The binder covers a patch on a polyketide cyclase from Alphaproteobacteria that consists mainly of one face of a helix and the loops nearby. Small alanine and glycine residues lie in the middle of this patch, with acidic side chains toward one end, and arginines and a methionine-bearing loop toward the other.

Target sequence: MSLLKITGGILAAIISSASAAEAQTTISQEQAAALVKPIYAALTATSSSDMRAFLEKATTEDWQNCATNDSCETRDETIARWSGRITRVPDFTFEIQEVLVSGSKIIVRSQATGTPSDPFMGVATDGRSFHLMTVDIHEVSDGKIIRTYHVEDWSRALRQLKGEM

Starting design, a 76-residue minibinder: SEPMTEEEYEEIERQLKEMADELFEELKEKEPGLSDVDILSKVFSVVEDVVGELIAAGEDLDPDLLRAKAAQRLGI

In silico complex, binder last:
Amino acid sequence: MSLLKITGGILAAIISSASAAEAQTTISQEQAAALVKPIYAALTATSSSDMRAFLEKATTEDWQNCATNDSCETRDETIARWSGRITRVPDFTFEIQEVLVSGSKIIVRSQATGTPSDPFMGVATDGRSFHLMTVDIHEVSDGKIIRTYHVEDWSRALRQLKGEM
Amino acid sequence: SEPMTEEEYEEIERQLKEMADELFEELKEKEPGLSDVDILSKVFSVVEDVVGELIAAGEDLDPDLLRAKAAQRLGI
Repeated sequence: MSLLKITGGILAAIISSASAAEAQTTISQEQAAALVKPIYAALTATSSSDMRAFLEKATTEDWQNCATNDSCETRDETIARWSGRITRVPDFTFEIQEVLVSGSKIIVRSQATGTPSDPFMGVATDGRSFHLMTVDIHEVSDGKIIRTYHVEDWSRALRQLKGEM
Repeated sequence: SEPMTEEEYEEIERQLKEMADELFEELKEKEPGLSDVDILSKVFSVVEDVVGELIAAGEDLDPDLLRAKAAQRLGI
């Protein structure tokens, strides 16, 4: 009785697959690397149209990009902010150092470098470069990033640009 | 000046976002041919520069001063 046994066994397998779907919220290391790659391609893109294409691949339409616990920016606001960096830090680089996974969350520790235009943020930089650590926490749902919390050590970067480090 | 409390810092961040939204709407009225992304990118870049300049000068981050300086640079 293939159909009846398939229906009964398929329901048990579907219930087991629903349990496996619950395990689907646990992202493998390889899945995590693939999921975050396009957001960092967007971060280092050289046009706002490419940046948008990469962000649309990586993130949901209602993605929240949070620089603080309480304040988040939309995808469009993020594109606007990162687009300003294209001209102000034309050699900007971003190198992933470590990817950690905790359930549906991906933590990325990275190194960012750049030689900004002079002046930069009210500081005479004299052709100096910054080298800073970043940490991002991405929350994933249905194979896309729905929220990112991020922190960058800009205090250290500004001291480097002033020649104080 | 005195170090800001966490509560004061969070209030400044909220005011900066509200100011950026207001500057965006004003610039959009004056530059209807620019895309929203281009307008917002200009606003963000100018606000970042003004904030950086005030900090470098040892000035307080006074919302009215920030807004006036940013508006002037945007031509609004």

All structures and all effects on binding described here are computed predictions, not measurements.

In the starting design, the binder's second helix supplies most of the interface. Its Val37, Leu40, Ser41 and Phe44 gather around target Ala80, while its Glu48 and Asp49 form salt bridges with target Arg81 and Arg88, respectively. From the first helix, binder Lys17 pairs with target Glu77. Each design below is made from, and compared with, the best design so far, called the parent.

## Design 1: Ser45 to Lys, Gly52 to Ala

If the binder undergoes the replacements Ser45 to Lys and Gly52 to Ala, its complex with the target is predicted to form less readily. In the parent's second helix, Ser45 only grazes target Gly84 and Arg88, and Gly52 lies at the edge of target Met121 and Gly122. The variant cannot be placed reliably on the target. Repulsion between the lysine and target Arg88 is plausible, but the alanine may also contribute.

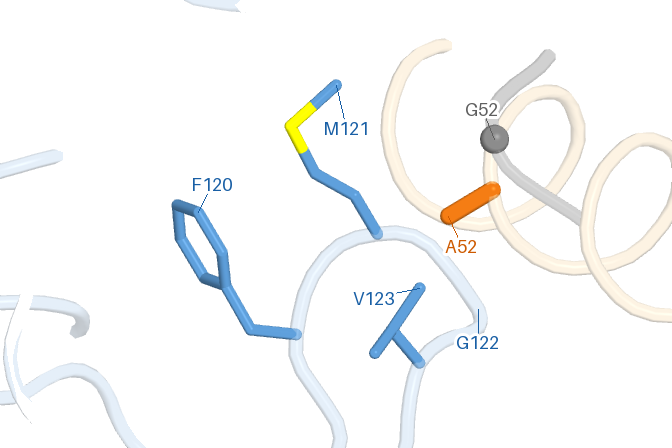
Binder Gly52 to Ala, overlaid on the parent's pose near target Met121 and Gly122, with the old residue in gray, the new one in orange and target residues in blue. These views use one predicted model apiece and draw its polar contacts as dashes; some don't hold up in repeat predictions, and the text doesn't count them.

## Design 2: Glu48 to Phe, Glu59 to Asn

For the variant with Glu48 to Phe and Glu59 to Asn, predicted affinity falls sharply relative to the parent. Binder Glu48 forms a salt bridge with target Arg81, whereas binder Glu59 sits in a loop without lasting target contact. Loss of the salt bridge is the likelier cause, although the variant's own contacts are uncertain.

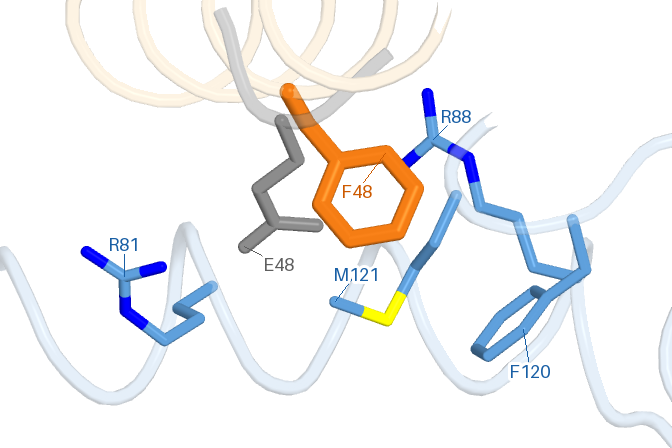
Binder Glu48 to Phe, with target Arg81, Arg88, Phe120 and Met121.

## Design 3: Ser41 to Asn, Glu53 to Asp

The binder is modified through Ser41 to Asn and Glu53 to Asp, and its computed affinity drops steeply. In the parent, Ser41 rests on target Ala80 and hydrogen bonds to its backbone, while Glu53 lies against target Gly122. No dependable pose emerges for the variant. Asparagine may be too large for so close an approach, or aspartate too short to reach the target loop.

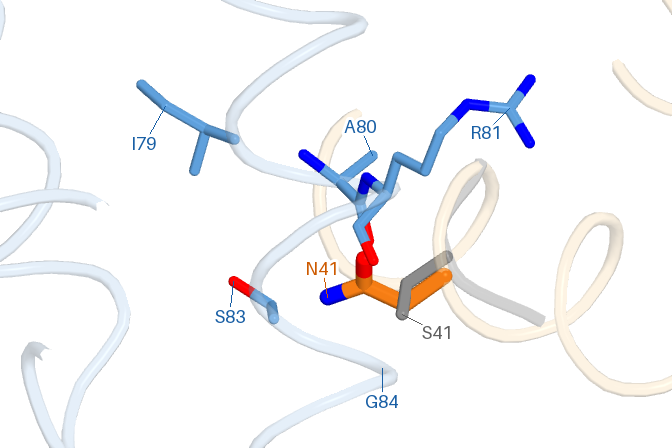
Binder Ser41 to Asn, overlaid on the parent's pose beside target Ala80, Ser83 and Gly84.

## Design 4: Ser41 to Phe

If the binder receives Ser41 to Phe alone, the complex is expected to form far less readily. Phenylalanine has no hydroxyl to bond with the backbone of target Ala80, and its ring probably cannot fit where the two helices come so close.

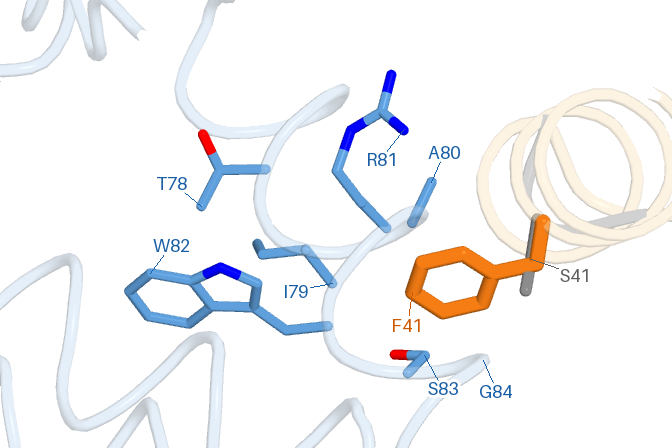
Binder Ser41 to Phe, overlaid on the parent's pose along target Thr78 through Gly84.

## Design 5: Phe44 to Asp

For the Phe44 to Asp variant, modelled affinity falls far below the parent's. Binder Phe44, midway along the second helix, lies across target Glu77, Ala80 and Arg81. Such a ring can cover both the alanine methyl group and the hydrocarbon stems of charged side chains. Aspartate presumably gives up that cover and brings a negative charge near target Glu77, though its position is unresolved.

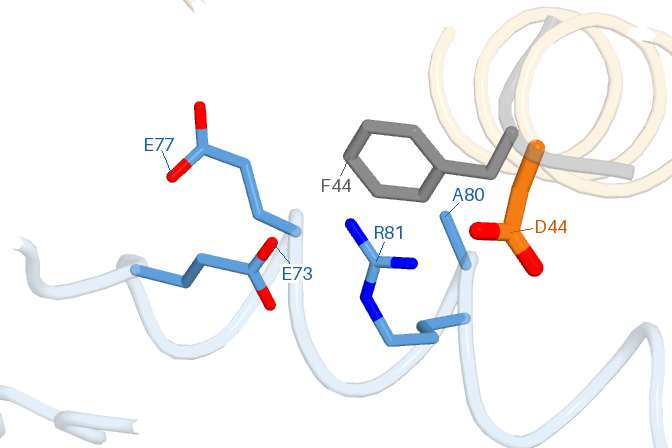
Binder Phe44 to Asp, overlaid on the parent's pose with target Glu73, Glu77, Ala80 and Arg81.

## Design 6: Phe44 to Ala

Here the binder is changed by Phe44 to Ala, and its predicted affinity falls sharply. Alanine adds no charge, yet this variant also lacks a well-defined pose. Losing the ring's broad contact with target Glu77, Ala80 and Arg81 therefore appears sufficient to undermine the interface.

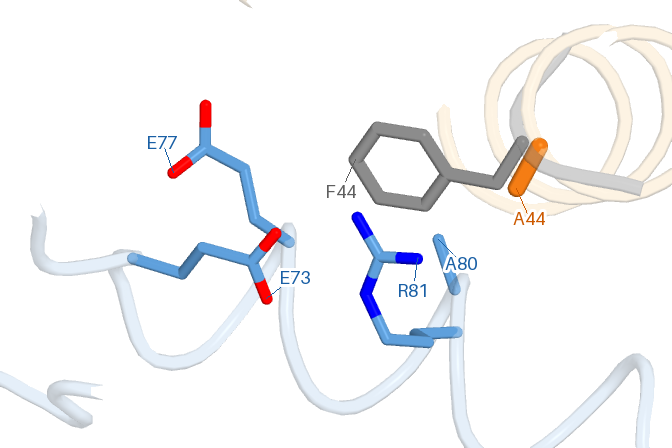
Binder Phe44 to Ala, overlaid on the parent's pose near target Glu77, Ala80 and Arg81.

## Design 7: Glu10 to Asp, Glu48 to Gln

If the binder takes on Glu10 to Asp and Glu48 to Gln, the complex is predicted to form much less readily. Binder Glu10, in the first helix, lies near the like-charged target Asp70, and aspartate retains that charge. Glutamine keeps the size of binder Glu48 but removes the charge that pairs with target Arg81. That loss is the more probable explanation, although this design does not isolate it.

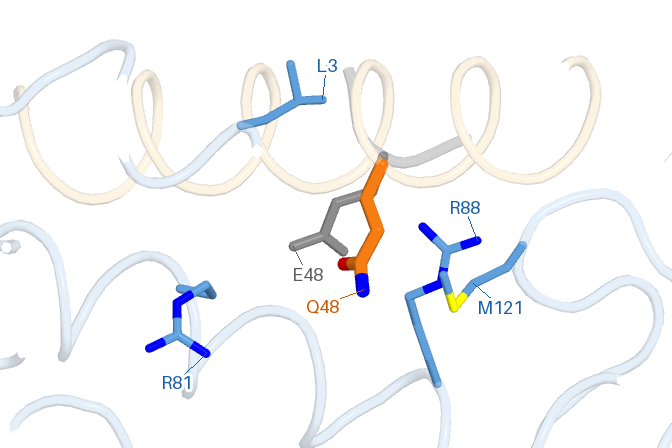
Binder Glu48 to Gln, with target Arg81, Arg88 and Met121.

## Design 8: Asp49 to Leu

For the Asp49 to Leu variant, computed affinity is much lower than the parent's. Binder Asp49, on the second helix, forms a salt bridge with target Arg88. Leucine is similarly branched but nonpolar, which suggests that the interface depends on the carboxylate here.

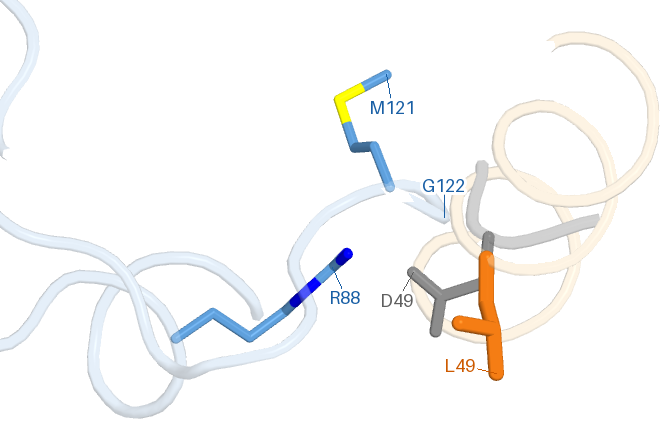
Binder Asp49 to Leu, overlaid on the parent's pose with target Arg88, Met121 and Gly122.

## Design 9: Lys17 to Thr, Gly52 to Trp

The replacements Lys17 to Thr and Gly52 to Trp modify both contacting helices, and predicted affinity drops markedly. Threonine cannot reproduce the salt bridge from binder Lys17 to target Glu77, and tryptophan may crowd target Met121 and Gly122, which the glycine only skims. With no reliable pose for the variant, either or both could be responsible.

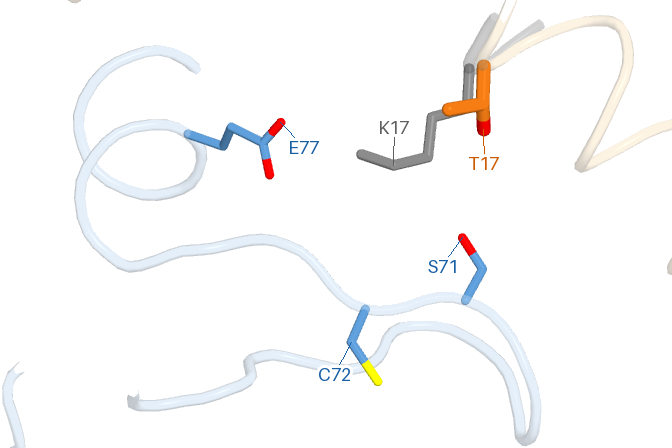
Binder Lys17 to Thr, overlaid on the parent's pose with target Ser71, Cys72 and Glu77.

## Design 10: Phe44 to Asp, Glu48 to Gln

If the binder undergoes Phe44 to Asp and Glu48 to Gln together, the complex is expected to form far less readily. In the parent, both residues engage target Arg81, one through packing and the other through charge. The aspartate is already very costly alone in Design 5, so the glutamine's share cannot be judged.

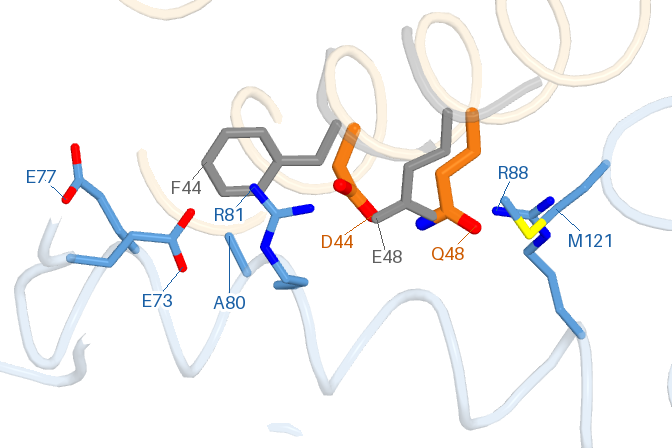
Binder Phe44 to Asp and Glu48 to Gln, overlaid on the parent's pose with target Glu77, Ala80, Arg81 and Arg88.

## Design 11: Leu40 to Tyr, Glu48 to Asp

For the variant with Leu40 to Tyr and Glu48 to Asp, predicted affinity falls. Binder Leu40 rests against target Glu77 and Ala80, where a rigid ring may fit less well. Aspartate keeps the charge of binder Glu48 but may be too short to reach target Arg81. The variant's placement is too uncertain to distinguish these effects, and the starting design remains the parent.

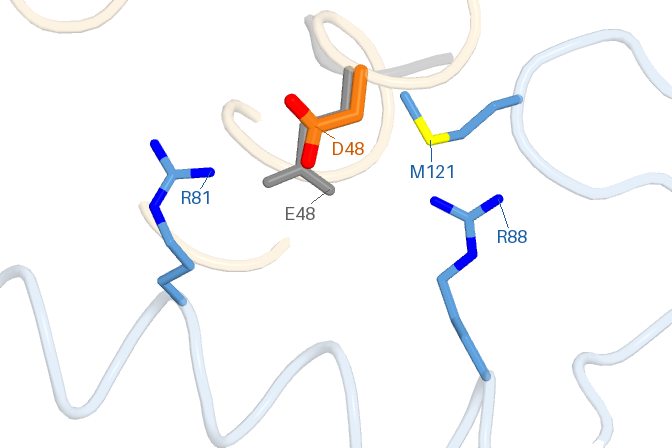
Binder Glu48 to Asp, with target Arg81, Arg88 and Met121.

## Design 12: Leu40 to Arg, Phe44 to Tyr

The binder is modified through Leu40 to Arg and Phe44 to Tyr, and its predicted affinity rises sharply. Binder Arg40 lies against target Glu77 and Ala80 as the leucine does, and binder Tyr44 keeps the ring's contacts with target Glu77, Ala80 and Arg81. These unchanged partners do not explain the gain.

Arginine may complement the acidic end of the patch while its long stem preserves the packing, although no salt bridge is seen. Tyrosine adds a hydroxyl that may suit the polar surroundings. Neither replacement can be credited alone, and both carry forward in the new parent.

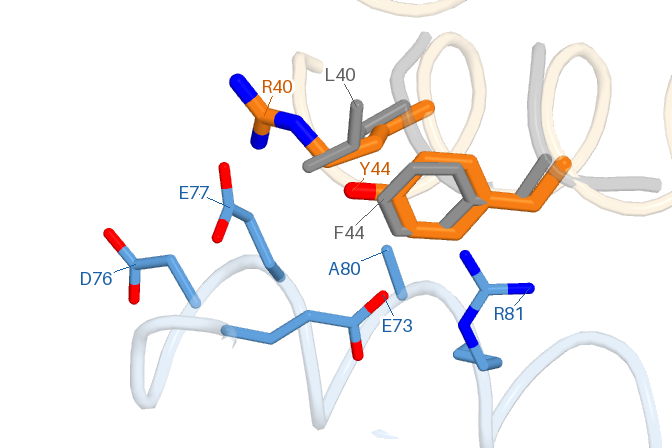
Binder Leu40 to Arg and Phe44 to Tyr, with target Glu73, Asp76, Glu77, Ala80 and Arg81.

## Design 13: Glu13 to Trp, Tyr44 to His

If the binder receives Glu13 to Trp and Tyr44 to His, the complex is predicted to form much less readily. Binder Glu13, in the first helix, only brushes target Thr68 and Ser71, whereas binder Tyr44 is central to the interface. The smaller, more polar histidine may cover target Glu77, Ala80 and Arg81 poorly, but interference from the bulky tryptophan cannot be excluded.

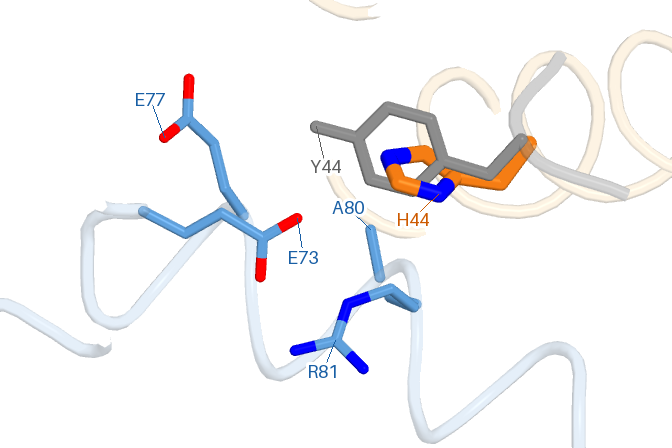
Binder Tyr44 to His, with target Glu73, Glu77, Ala80 and Arg81.

## Design 14: Arg40 to Phe

For the Arg40 to Phe variant, modelled affinity falls steeply relative to the parent. A flexible, positive side chain beside target Glu77 and Ala80 gives way to a rigid, neutral ring, and the pose becomes uncertain. Either charge or shape could matter. The result agrees with the suspicion about tyrosine in Design 11, but does not establish how much arginine gains over leucine.

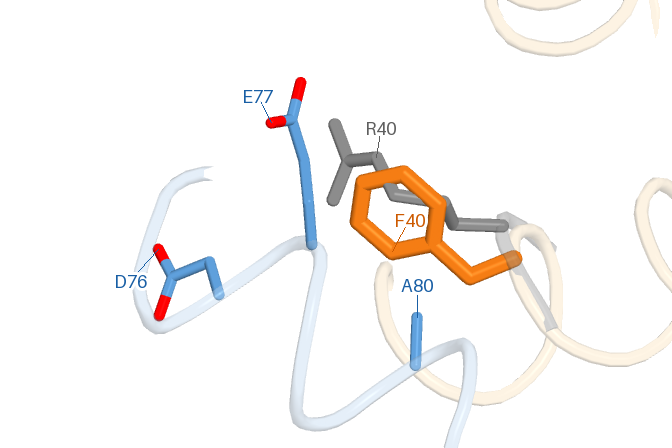
Binder Arg40 to Phe, overlaid on the parent's pose with target Asp76, Glu77 and Ala80.

## Design 15: Glu48 to Phe

With Glu48 to Phe as its only change, the binder loses much of its computed affinity. In the current parent, Glu48 forms salt bridges with target Arg81 and Arg88, which phenylalanine cannot do. This design isolates a replacement from Design 2 and suggests that a ring is a poor substitute for an acid beside these arginines.

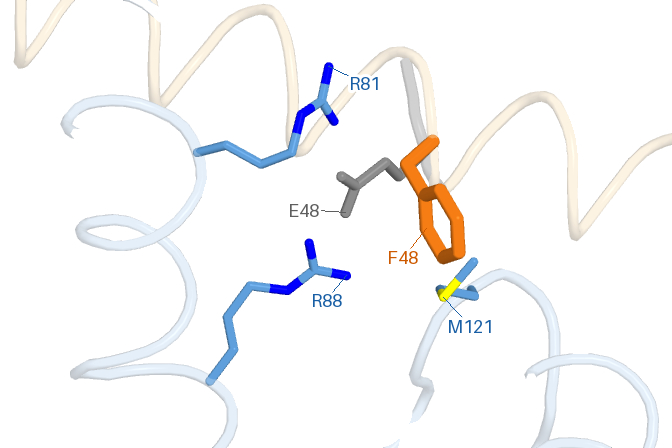
Binder Glu48 to Phe, overlaid on the parent's pose with target Arg81, Arg88 and Met121.

## Design 16: Ser45 to Val

If the binder undergoes Ser45 to Val, its complex with the target is predicted to form more readily. In the parent, Ser45 touches target Arg88 and hydrogen bonds to it. Valine gives up that bond but sits against both target Gly84 and Arg88. Glycine leaves an exposed spot on the target helix, and a compact nonpolar side chain probably covers it better than serine, without the length or positive charge of the lysine in Design 1. Val45 joins Arg40 and Tyr44 in the new parent.

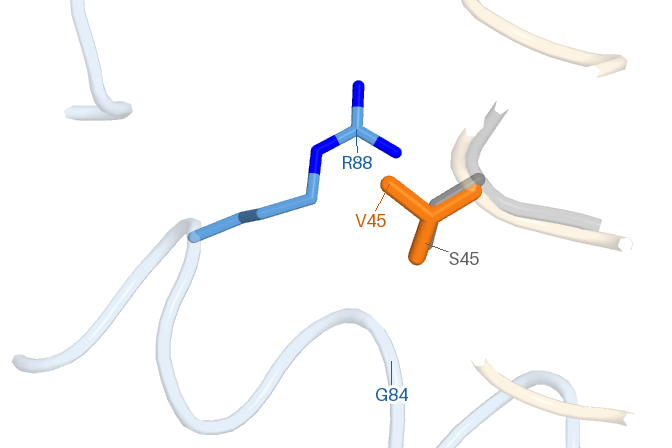
Binder Ser45 to Val, with target Gly84 and Arg88.

## Design 17: Glu48 to Gln

For the Glu48 to Gln variant, predicted affinity falls far below the parent's. Glutamine has nearly the same shape as glutamate and can still hydrogen bond, yet the variant finds no clear position on the target. This is the most direct indication that binder position 48 needs its negative charge to hold target Arg81 and Arg88.

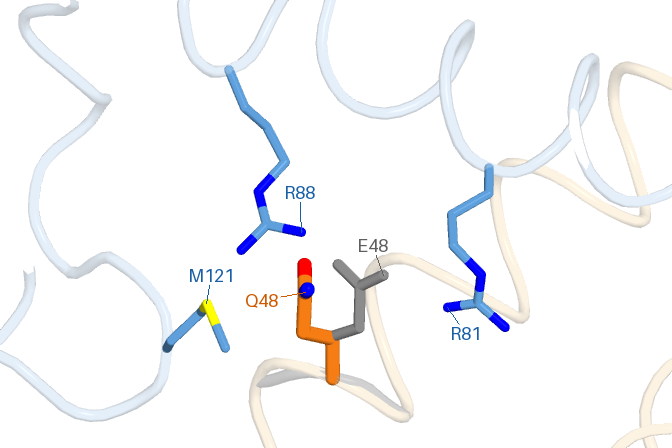
Binder Glu48 to Gln, overlaid on the parent's pose with target Arg81, Arg88 and Met121.

## Design 18: Ser41 to Phe, Glu48 to Phe

The binder is altered by Ser41 to Phe and Glu48 to Phe, and its expected affinity drops sharply. In this parent, Ser41 hydrogen bonds to the backbone of target Ala80 and Gly84, and Glu48 pairs with target Arg81 and Arg88. Phenylalanine can fill neither role, and each replacement is also very costly alone in an earlier parent. Neither is kept.

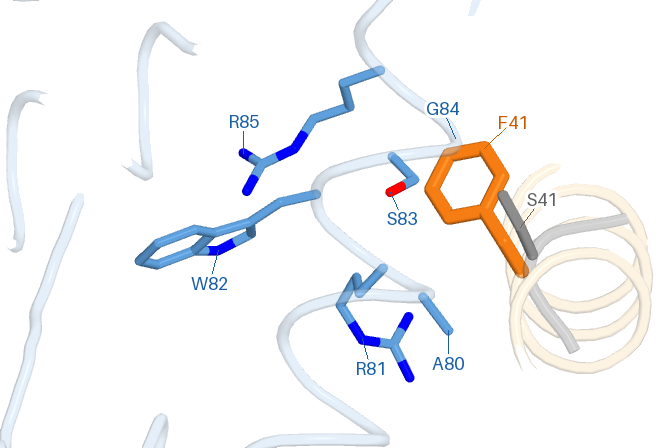
Binder Ser41 to Phe, overlaid on the parent's pose along target Ala80 through Arg85.

## The final design and what the target favors

The best design overall is Design 16, which carries Leu40 to Arg, Phe44 to Tyr and Ser45 to Val. It is predicted to bind far better than the starting design, and its interface is modelled with confidence.

Final sequence: SEPMTEEEYEEIERQLKEMADELFEELKEKEPGLSDVDIRSKVYVVVEDVVGELIAAGEDLDPDLLRAKAAQRLGI

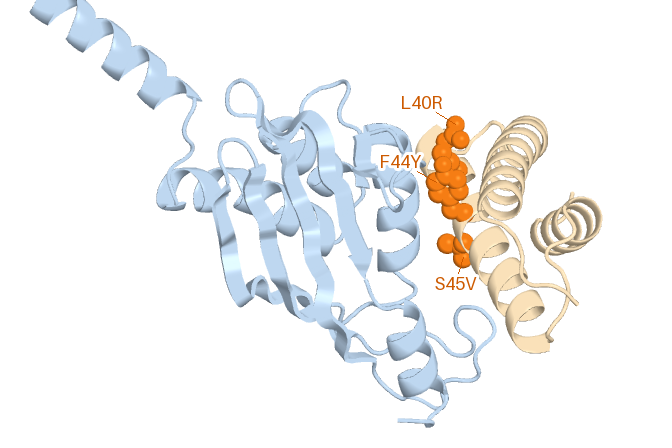
The whole final complex, with the target in pale blue, the binder in pale orange and the changed binder side chains Arg40, Tyr44 and Val45 as orange spheres.

The predictions favor a binder helix that fits closely over target Ala80 and Gly84 and complements the charges around them. At the center, they favor a small hydrogen-bonding serine at binder position 41, a large aromatic ring at 44 and a compact nonpolar valine at 45. Toward target Glu77, the best combination tried is arginine at binder position 40 with tyrosine at 44. Facing the target's arginines, the predictions favor acids on the binder: Glu48 for target Arg81 and Arg88, and Asp49 for target Arg88 and the backbone of target Met121.

Binder Lys17, Val37 and Glu53 add flanking contacts, though none is tested alone. Binder Glu6 and Glu10 lie near target Asp70, and binder Asp21 near target Glu77, and whether removing these like charges would help is unknown. The predictions disfavor bulk at binder position 41, phenylalanine at 40, loss of the ring at 44, and neutral side chains at 48 or 49.